# Tuning a nanobody against a DUF2218 protein

An arginine sits on one of the target's strands, its positive charge sharing the binding site with glutamates and hydrophobic side chains. The target is a DUF2218 domain-containing protein from Alphaproteobacteria, possibly one domain of it, and the binder is a nanobody. Structures and outcomes here all come from computation, so each verdict reflects a predicted interface and no experiment.

Target sequence: MSANTARTDVKTAHASRYLQQLCKHWSHKAKAEFTPQAGRVVFETWQVEMMAANDTLSVSVTVQNPDEAPRLQQVVAEHLQRFATQETLGFDWRS

Starting nanobody: QVQLVESGGGSVQAGGSLRLSCAASGRTFFIRAMAWFRQAPGKERENVAVIKWLTGSTYYAESVKGRFTISRDNAKNTVYLQMNSLKPEDTAVYYCAALRSIPTPRRGFVREYYWGQGTQVTVSS

This is the structural model for those sequences.
């Protein structure tokens, strides 16, 4: 597993909704391409890749500078939690 | 929708050096990796080097490790292969390749490979 990539599987019945909300939210700041089932947001120094299936939102965060990984993982988690107004999402980041 | 153009091939004596370039154009911002492959006469095409686009992580075939270096220039959407200490067995057509992941409505992501037309490298003894 790359030191530059962390993943989490988030259990939620609303995976596709959160995926689309995040991709739309960041489409003004980054390059985003998505469907209801898969999305990718590419910044200059990092990216987020997501897949929605079977009550799971799979999230992969790749960073150019590993020192930024905890911060950028937290940025992603906070944005997703903000969309999840009716539930608390669990994040267990693994490299 | 991704076009790749190789350049920098040619003839060189054993022990010499060459630098290959591959310029990418079109829908390039979702490229995950760029690679060099080579095909010698009568042999199958083989991977030589790979660079991950965002992180710059690299991988090399054992036969070229320590002699070849893959690198990138993100501003020019260009990848390079610096080939040092060349040997006659390095003689081949060298191909640039790009790997792109595309989100789909039904399968998550699918992978697509794009290929250049190749550039000849000839190493004489």
């Amino acid at each position: 597993m790359s030191a530059n990539t962390a993943r989490t599987d988030v259990k939620t019945a609303h995976a596709s909704r959160y995926l689309q909300q995040l991709c739309k939210h960041w489409s003004h700041k980054a390059k985003a391409e998505f469907t209801p089932q898969a999305g990718r947001v590419v910044f200059e120094t990092w990216q987020v890749e997501m897949m929605a299936a079977n009550d799971t939102l799979s999230v992969s965060v790749t960073v150019q500078n590993p020192d930024e990984a905890p911060r950028l993982q937290q940025v992603v988690a906070e944005h997703l939690q903000r969309f999840a107004t009716q539930e608390t999402l669990g994040f267990d980041w693994r490299s | 929708q991704v076009q790749l153009v190789e350049s920098g091939g040619g003839s060189v004596q054993a022990g010499g050096s060459l630098r290959l370039s591959c310029a990418a154009s079109g829908r390039t911002f979702f490229i995950r990796a760029m690679a060099w492959f080579r095909q010698a006469p009568g042999k199958e095409r083989e991977n030589v080097a790979v660079i991950k686009w965002l992180t710059g992580s690299t991988y090399y075939a054992e036969s070229v490790k320590g002699r070849f270096t893959i690198s990138r220039d993100n501003a020019k959407n260009t990848v390079y292969l610096q080939m040092n200490s060349l040997k006659p067995e390095d003689t081949a057509v060298y191909y640039c390749a790009a790997l792109r992941s595309i989100p789909t409505p039904r399968r998550g992501f699918v992978r697509e490979y794009y290929w250049g037309q190749g550039t000849q490298v000839t190493v004489s003894s």

Numbering runs sequentially along each chain, without an antibody scheme. Every substitution is in the nanobody, and each mutant is built from and compared with the best design so far.

## F to L at position 30, G to P at position 108

What do a smaller CDR1 side chain and a stiffer CDR3 do together? Predicted binding is weaker. F30 lies against the target's K31, A32, E33 and V42, whereas leucine keeps only E33 and adds a backbone hydrogen bond to R40. P108 meets the target's M51, but the nanobody's F109 loses R40. Either substitution could be responsible.

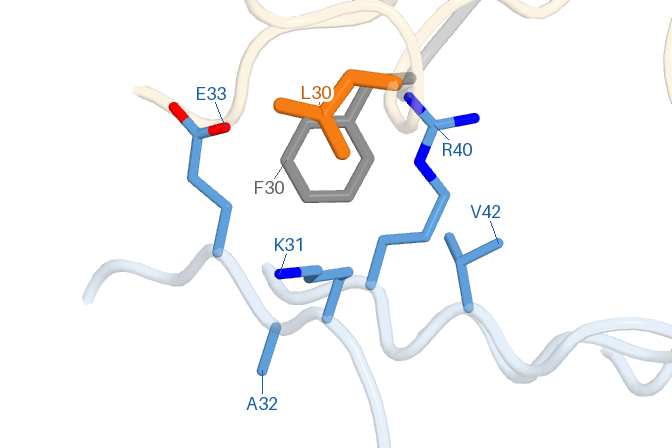
F to L at position 30 near target K31, A32, E33, R40 and V42, with the old side chain gray, the new one orange and the target blue. These views use one predicted model apiece and draw its polar contacts as dashes; a bond that most other predictions lack is treated as absent in the text.

## F to Y at position 109

How does the site take one added hydroxyl? The calculation strongly disfavors it. F109, in CDR3, rests on the target's A38, G39, R40, E49 and M51, while the tyrosine mutant has no reliable pose. The hydroxyl may lack room or a partner there.

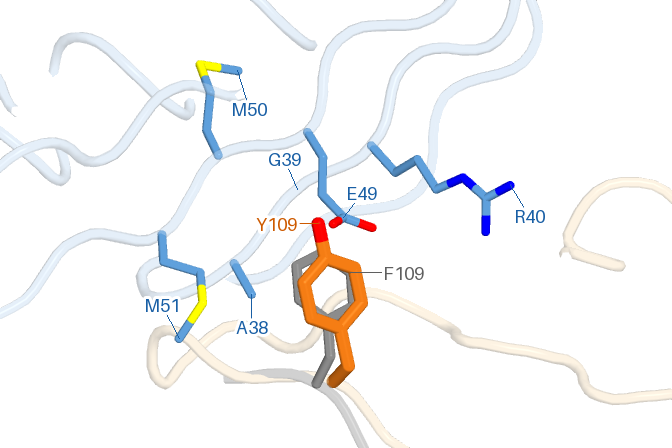
F to Y at position 109, overlaid on the earlier pose beside target A38, G39, R40, E49 and M51.

## R to Y at position 100

Can a ring stand in for a charge in CDR3? By the model, this mutant is less likely to bind. R100 forms a salt bridge with the target's E33, and tyrosine finds no lasting contact. The nanobody's F29 gains contacts as F30 sheds some, but the missing bridge is the likely cost.

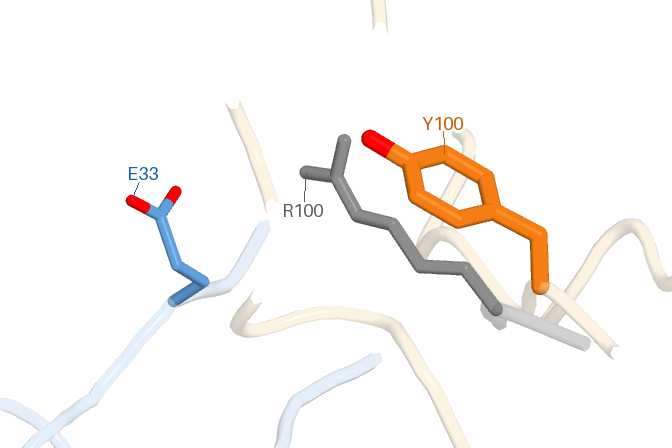
R to Y at position 100, with target E33.

## F to S at position 29, P to D at position 103

What if two nonpolar residues turn polar? Predicted binding is much weaker. F29 leans on the target's K31, and P103 on E33, F34 and A38, but the mutant cannot be placed with confidence. Aspartate might repel E33, though the two effects cannot be separated.

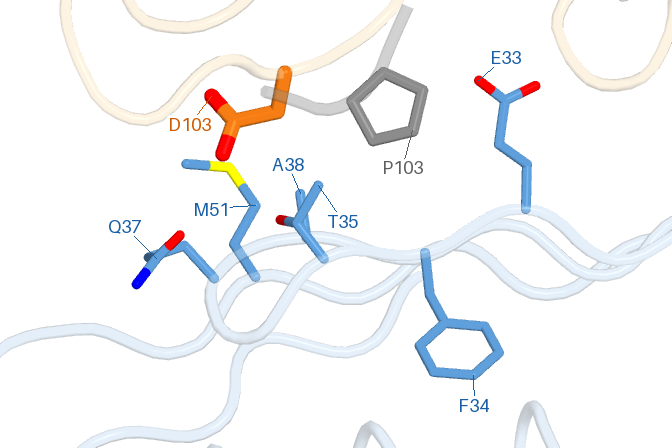
P to D at position 103, with target E33, F34 and A38.

## R to G at position 100

And with no side chain at 100? The calculation disfavors glycine. The bridge to the target's E33 vanishes, and the nanobody's L54 trades T45 for Q64. A similar result from large and tiny replacements suggests that the salt bridge matters more than bulk.

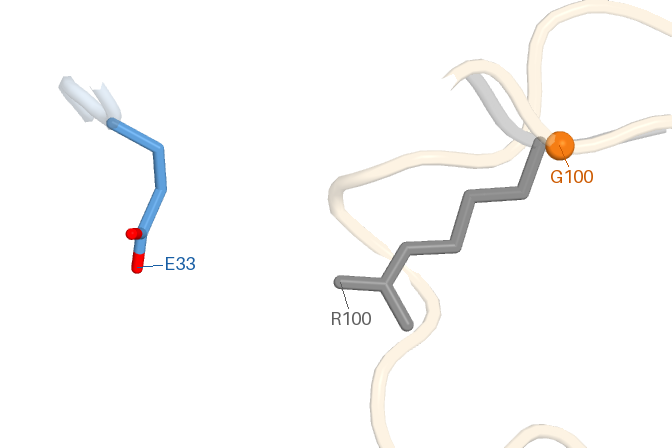
R to G at position 100, with target E33.

## P to Y at position 105, F to L at position 109

What comes of adding one ring to CDR3 and removing another? The model finds binding far less likely. P105 only grazes the target's T35 and Q37, while F109 covers the patch from A38 to M51. The mutant has no dependable pose, leaving each substitution's share unclear.

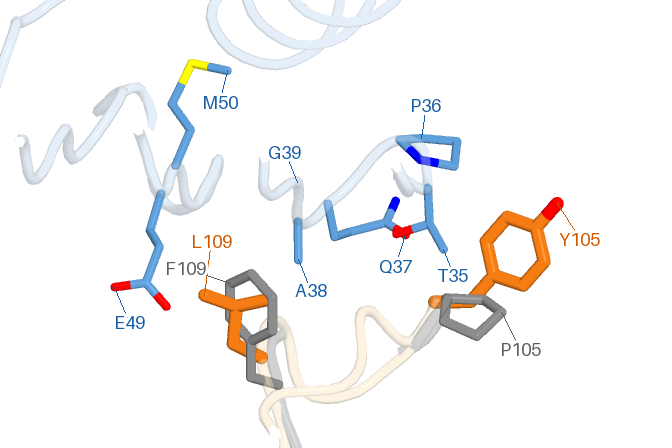
P to Y at position 105 and F to L at position 109, with target T35, Q37, A38 and E49.

## R to Y at position 32, S to A at position 101

How do tyrosine and alanine fare beside the target's arginine? Predicted binding weakens. The nanobody's R32 puts a like charge near the target's R40, and tyrosine removes it but hardly reaches R40. Position 101 only brushes R40 either way, and F109 loses the target's E49. Removing the repulsion is apparently not enough in this pair.

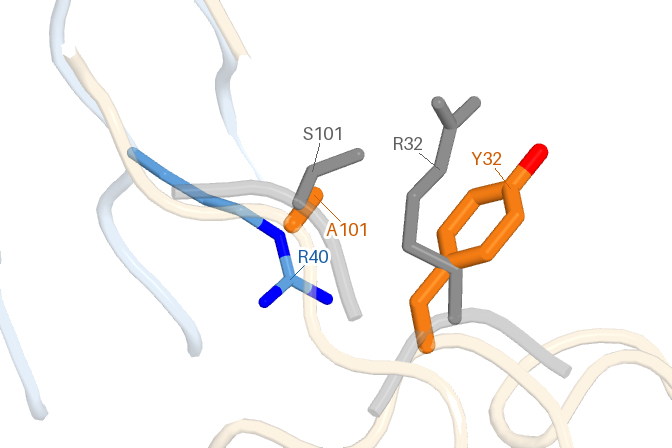
R to Y at position 32 and S to A at position 101, with target R40.

## F to W at position 29

What does a larger ring do in CDR1? The calculation favors it, and W29 joins the best design so far. Both rings lie against the target's K31, so the contacts alone do not explain the gain. Tryptophan may cover more of the lysine's hydrocarbon stem.

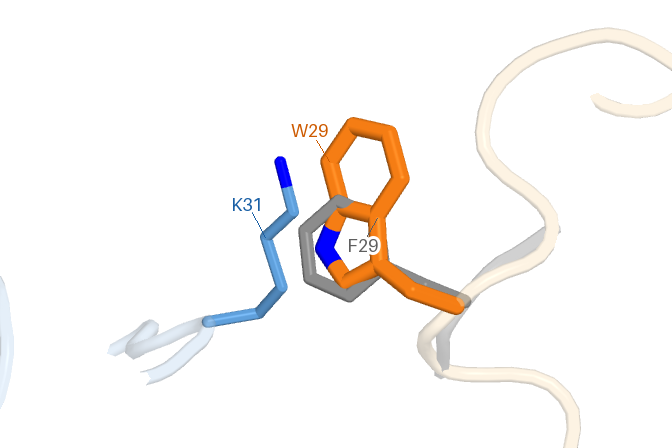
F to W at position 29, with target K31.

## T to S at position 55

Does one methyl group in CDR2 matter? Without it, the nanobody is less likely to bind, by the model. Serine still touches the target's N4, but neighboring L54 loses its backbone hydrogen bond to the target's Q64. Threonine's branch may help hold the loop in shape.

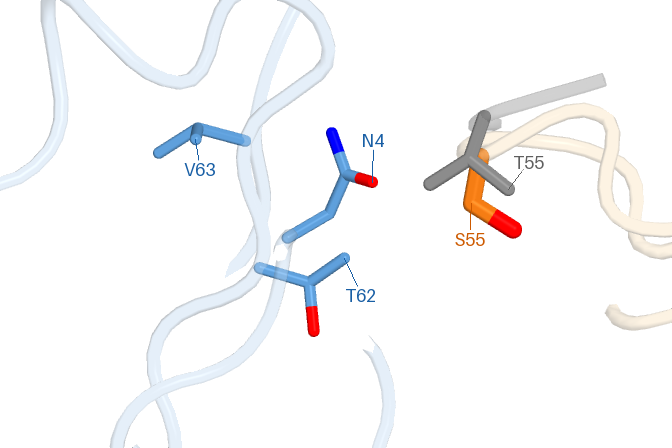
T to S at position 55, with target N4, T62 and V63.

## P to W at position 103

How does tryptophan do in proline's place? It is heavily disfavored by the calculation. Proline's fit against the target's E33, F34 and A38 gives way to an uncertain pose. Both its compact shape and its backbone constraint are gone, and either could matter.

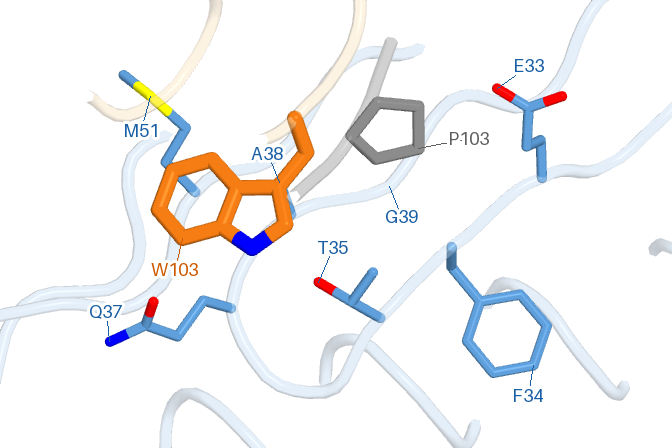
P to W at position 103, overlaid on the earlier pose beside target E33, F34 and A38.

## F to L at position 109

What about leucine here on its own? Predicted binding is weaker. L109 keeps the target's A38 and E49 but gives up G39, R40 and M51. A flat, nonpolar ring seems to span this patch better than a branched chain.

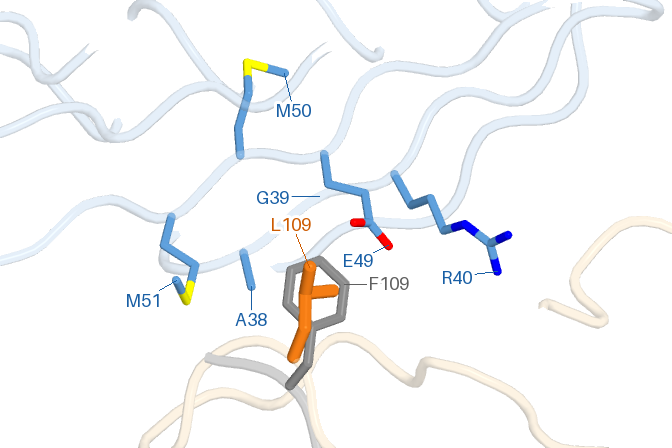
F to L at position 109, with target A38, G39, R40, E49 and M51.

## P to N at position 105, E to Y at position 112

How do these two CDR3 substitutions combine? Predicted binding is stronger, and both are carried forward. N105 settles against the target's T35, which proline only skims. Position 112 has no persistent target contact before or after. The closer fit at T35 may help, but an indirect effect of Y112 is also possible.

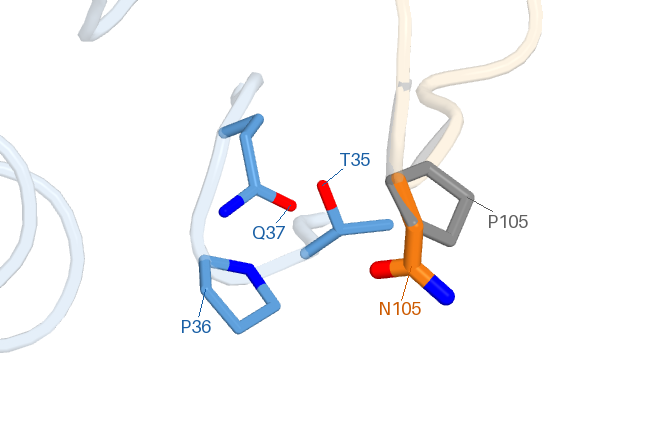
P to N at position 105, with target T35, P36 and Q37.

## F to L at position 30, R to Q at position 32

What happens when leucine at 30 is paired with glutamine at 32? The model makes this mutant more likely to bind, so it becomes the best design so far. R32 bridges to the target's E49 but sits near the like-charged R40, whereas neutral Q32 hydrogen bonds to both. L30 gives up nearly all of F30's contacts, while W29 spreads onto the target's E33 and V42.

Tryptophan may be filling the vacated space, which would explain why L30 fares differently than in the earlier mutant carrying F29. Neither substitution is tested alone, so the credit is shared.

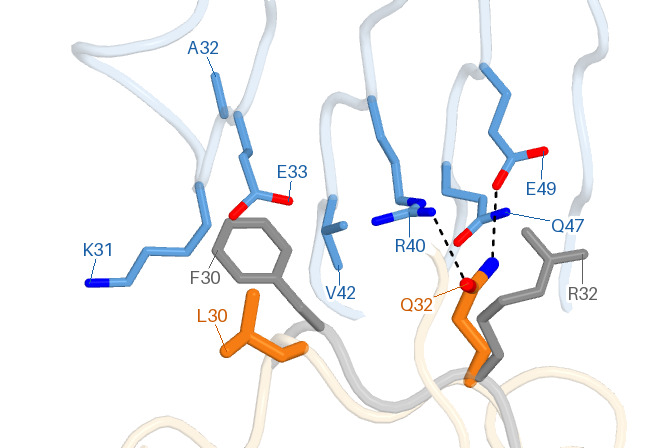
F to L at position 30 and R to Q at position 32, with target K31, E33, R40, V42 and E49.

## F to P at position 109

Can proline's ring substitute for an aromatic one? Predicted binding drops sharply. P109 holds none of phenylalanine's contacts with the target's A38, G39, R40, E49 and M51. It probably lacks the reach, and may also bend the loop.

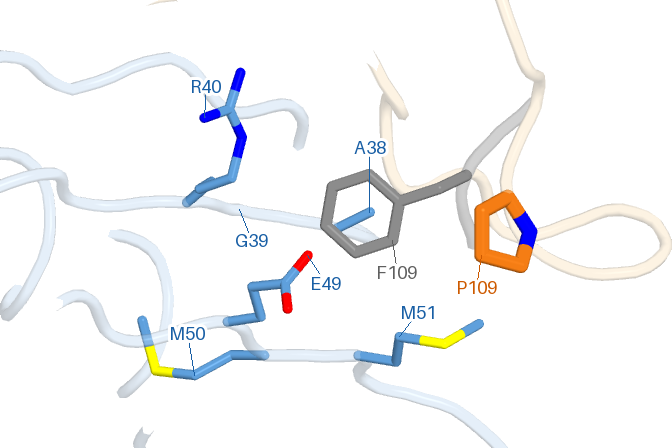
F to P at position 109, with target A38, G39, R40, E49 and M51.

## W to F at position 29

With its neighbors changed, how does the original phenylalanine do? The calculation disfavors it. W29 reaches the target's K31, E33 and V42, but F29 reaches only K31. The broader ring is thus preferred in both settings.

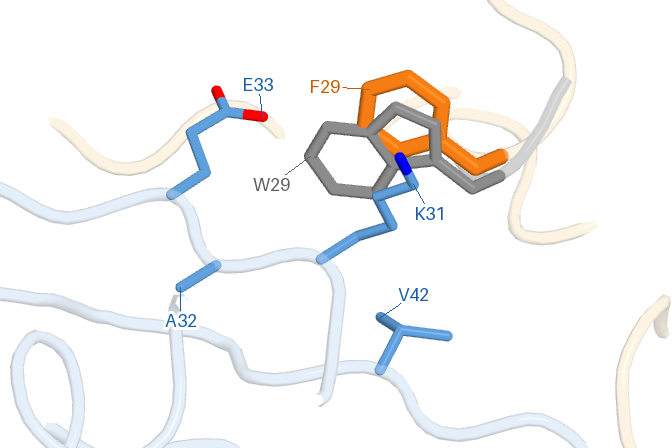
W to F at position 29, with target K31, E33 and V42.

## P to G at position 103

What does flexibility do at 103? Binding becomes much less likely, by the model. Glycine removes the ring that meets the target's E33, F34 and A38, and no trustworthy pose emerges. Since tryptophan also does poorly, proline's particular shape and rigidity seem to count.

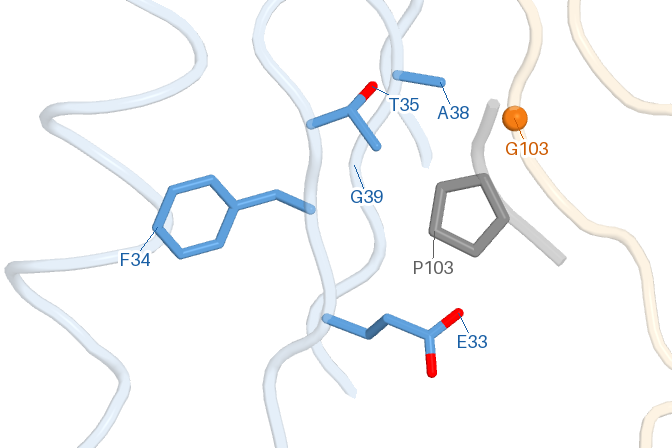
P to G at position 103, with target E33, F34 and A38.

## R to K at position 100

Is one positive charge as good as another? Lysine is strongly disfavored by the calculation. It forms no stable contact in place of arginine's bridge to the target's E33. The nanobody's S101 gains a hydrogen bond to R40, but Q32 loses its bond to E49 and L54 packs less against Q64. Arginine's reach and forked tip probably matter beyond charge.

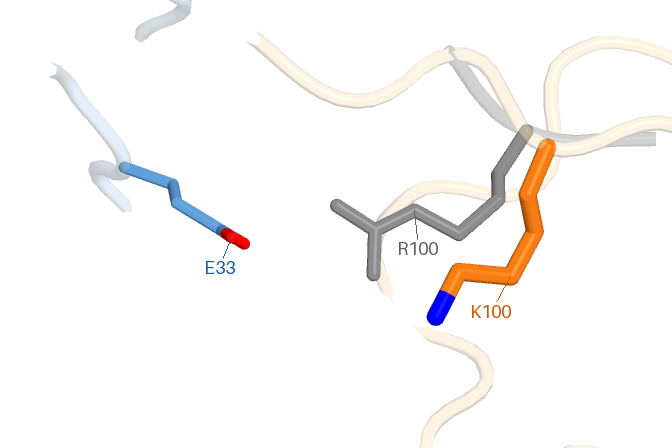
R to K at position 100, with target E33.

## The resulting design

The best design overall carries W29, L30, Q32, N105 and Y112. Its interface is confidently modelled, and its predicted binding is much stronger than the starting nanobody's.

Final nanobody: QVQLVESGGGSVQAGGSLRLSCAASGRTWLIQAMAWFRQAPGKERENVAVIKWLTGSTYYAESVKGRFTISRDNAKNTVYLQMNSLKPEDTAVYYCAALRSIPTNRRGFVRYYYWGQGTQVTVSS

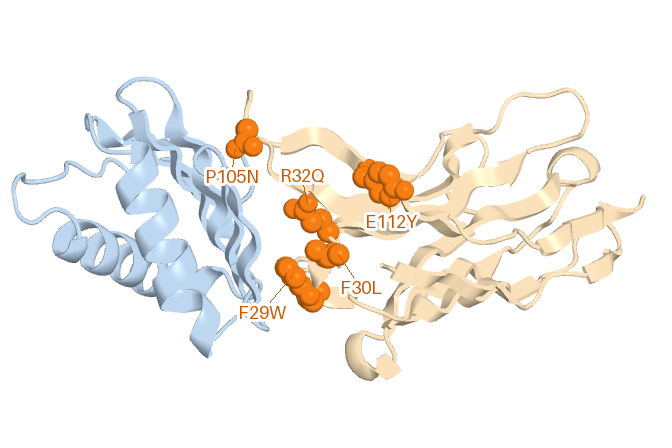
The final complex, with the target pale blue, the nanobody pale orange and the substituted side chains as orange spheres.

## What this target wants

In CDR3, the predictions favor arginine at 100 to pair with the target's E33, proline at 103 against E33, F34 and A38, and phenylalanine at 109 across A38, G39, R40, E49 and M51. Every replacement tried at these positions weakens predicted binding, so even look-alikes such as lysine at 100 or tyrosine at 109 are best avoided.

In CDR1, the model favors a broad tryptophan at 29 over the target's K31, E33 and V42. With L30 alongside, it also favors a neutral glutamine at 32 that hydrogen bonds to both R40 and E49.

In CDR2, L54 lies on the target's T45, W46, Q47, T62 and Q64, and the calculation prefers threonine to serine next door at 55. Finally, N105 against the target's T35 is favored as a pair with Y112.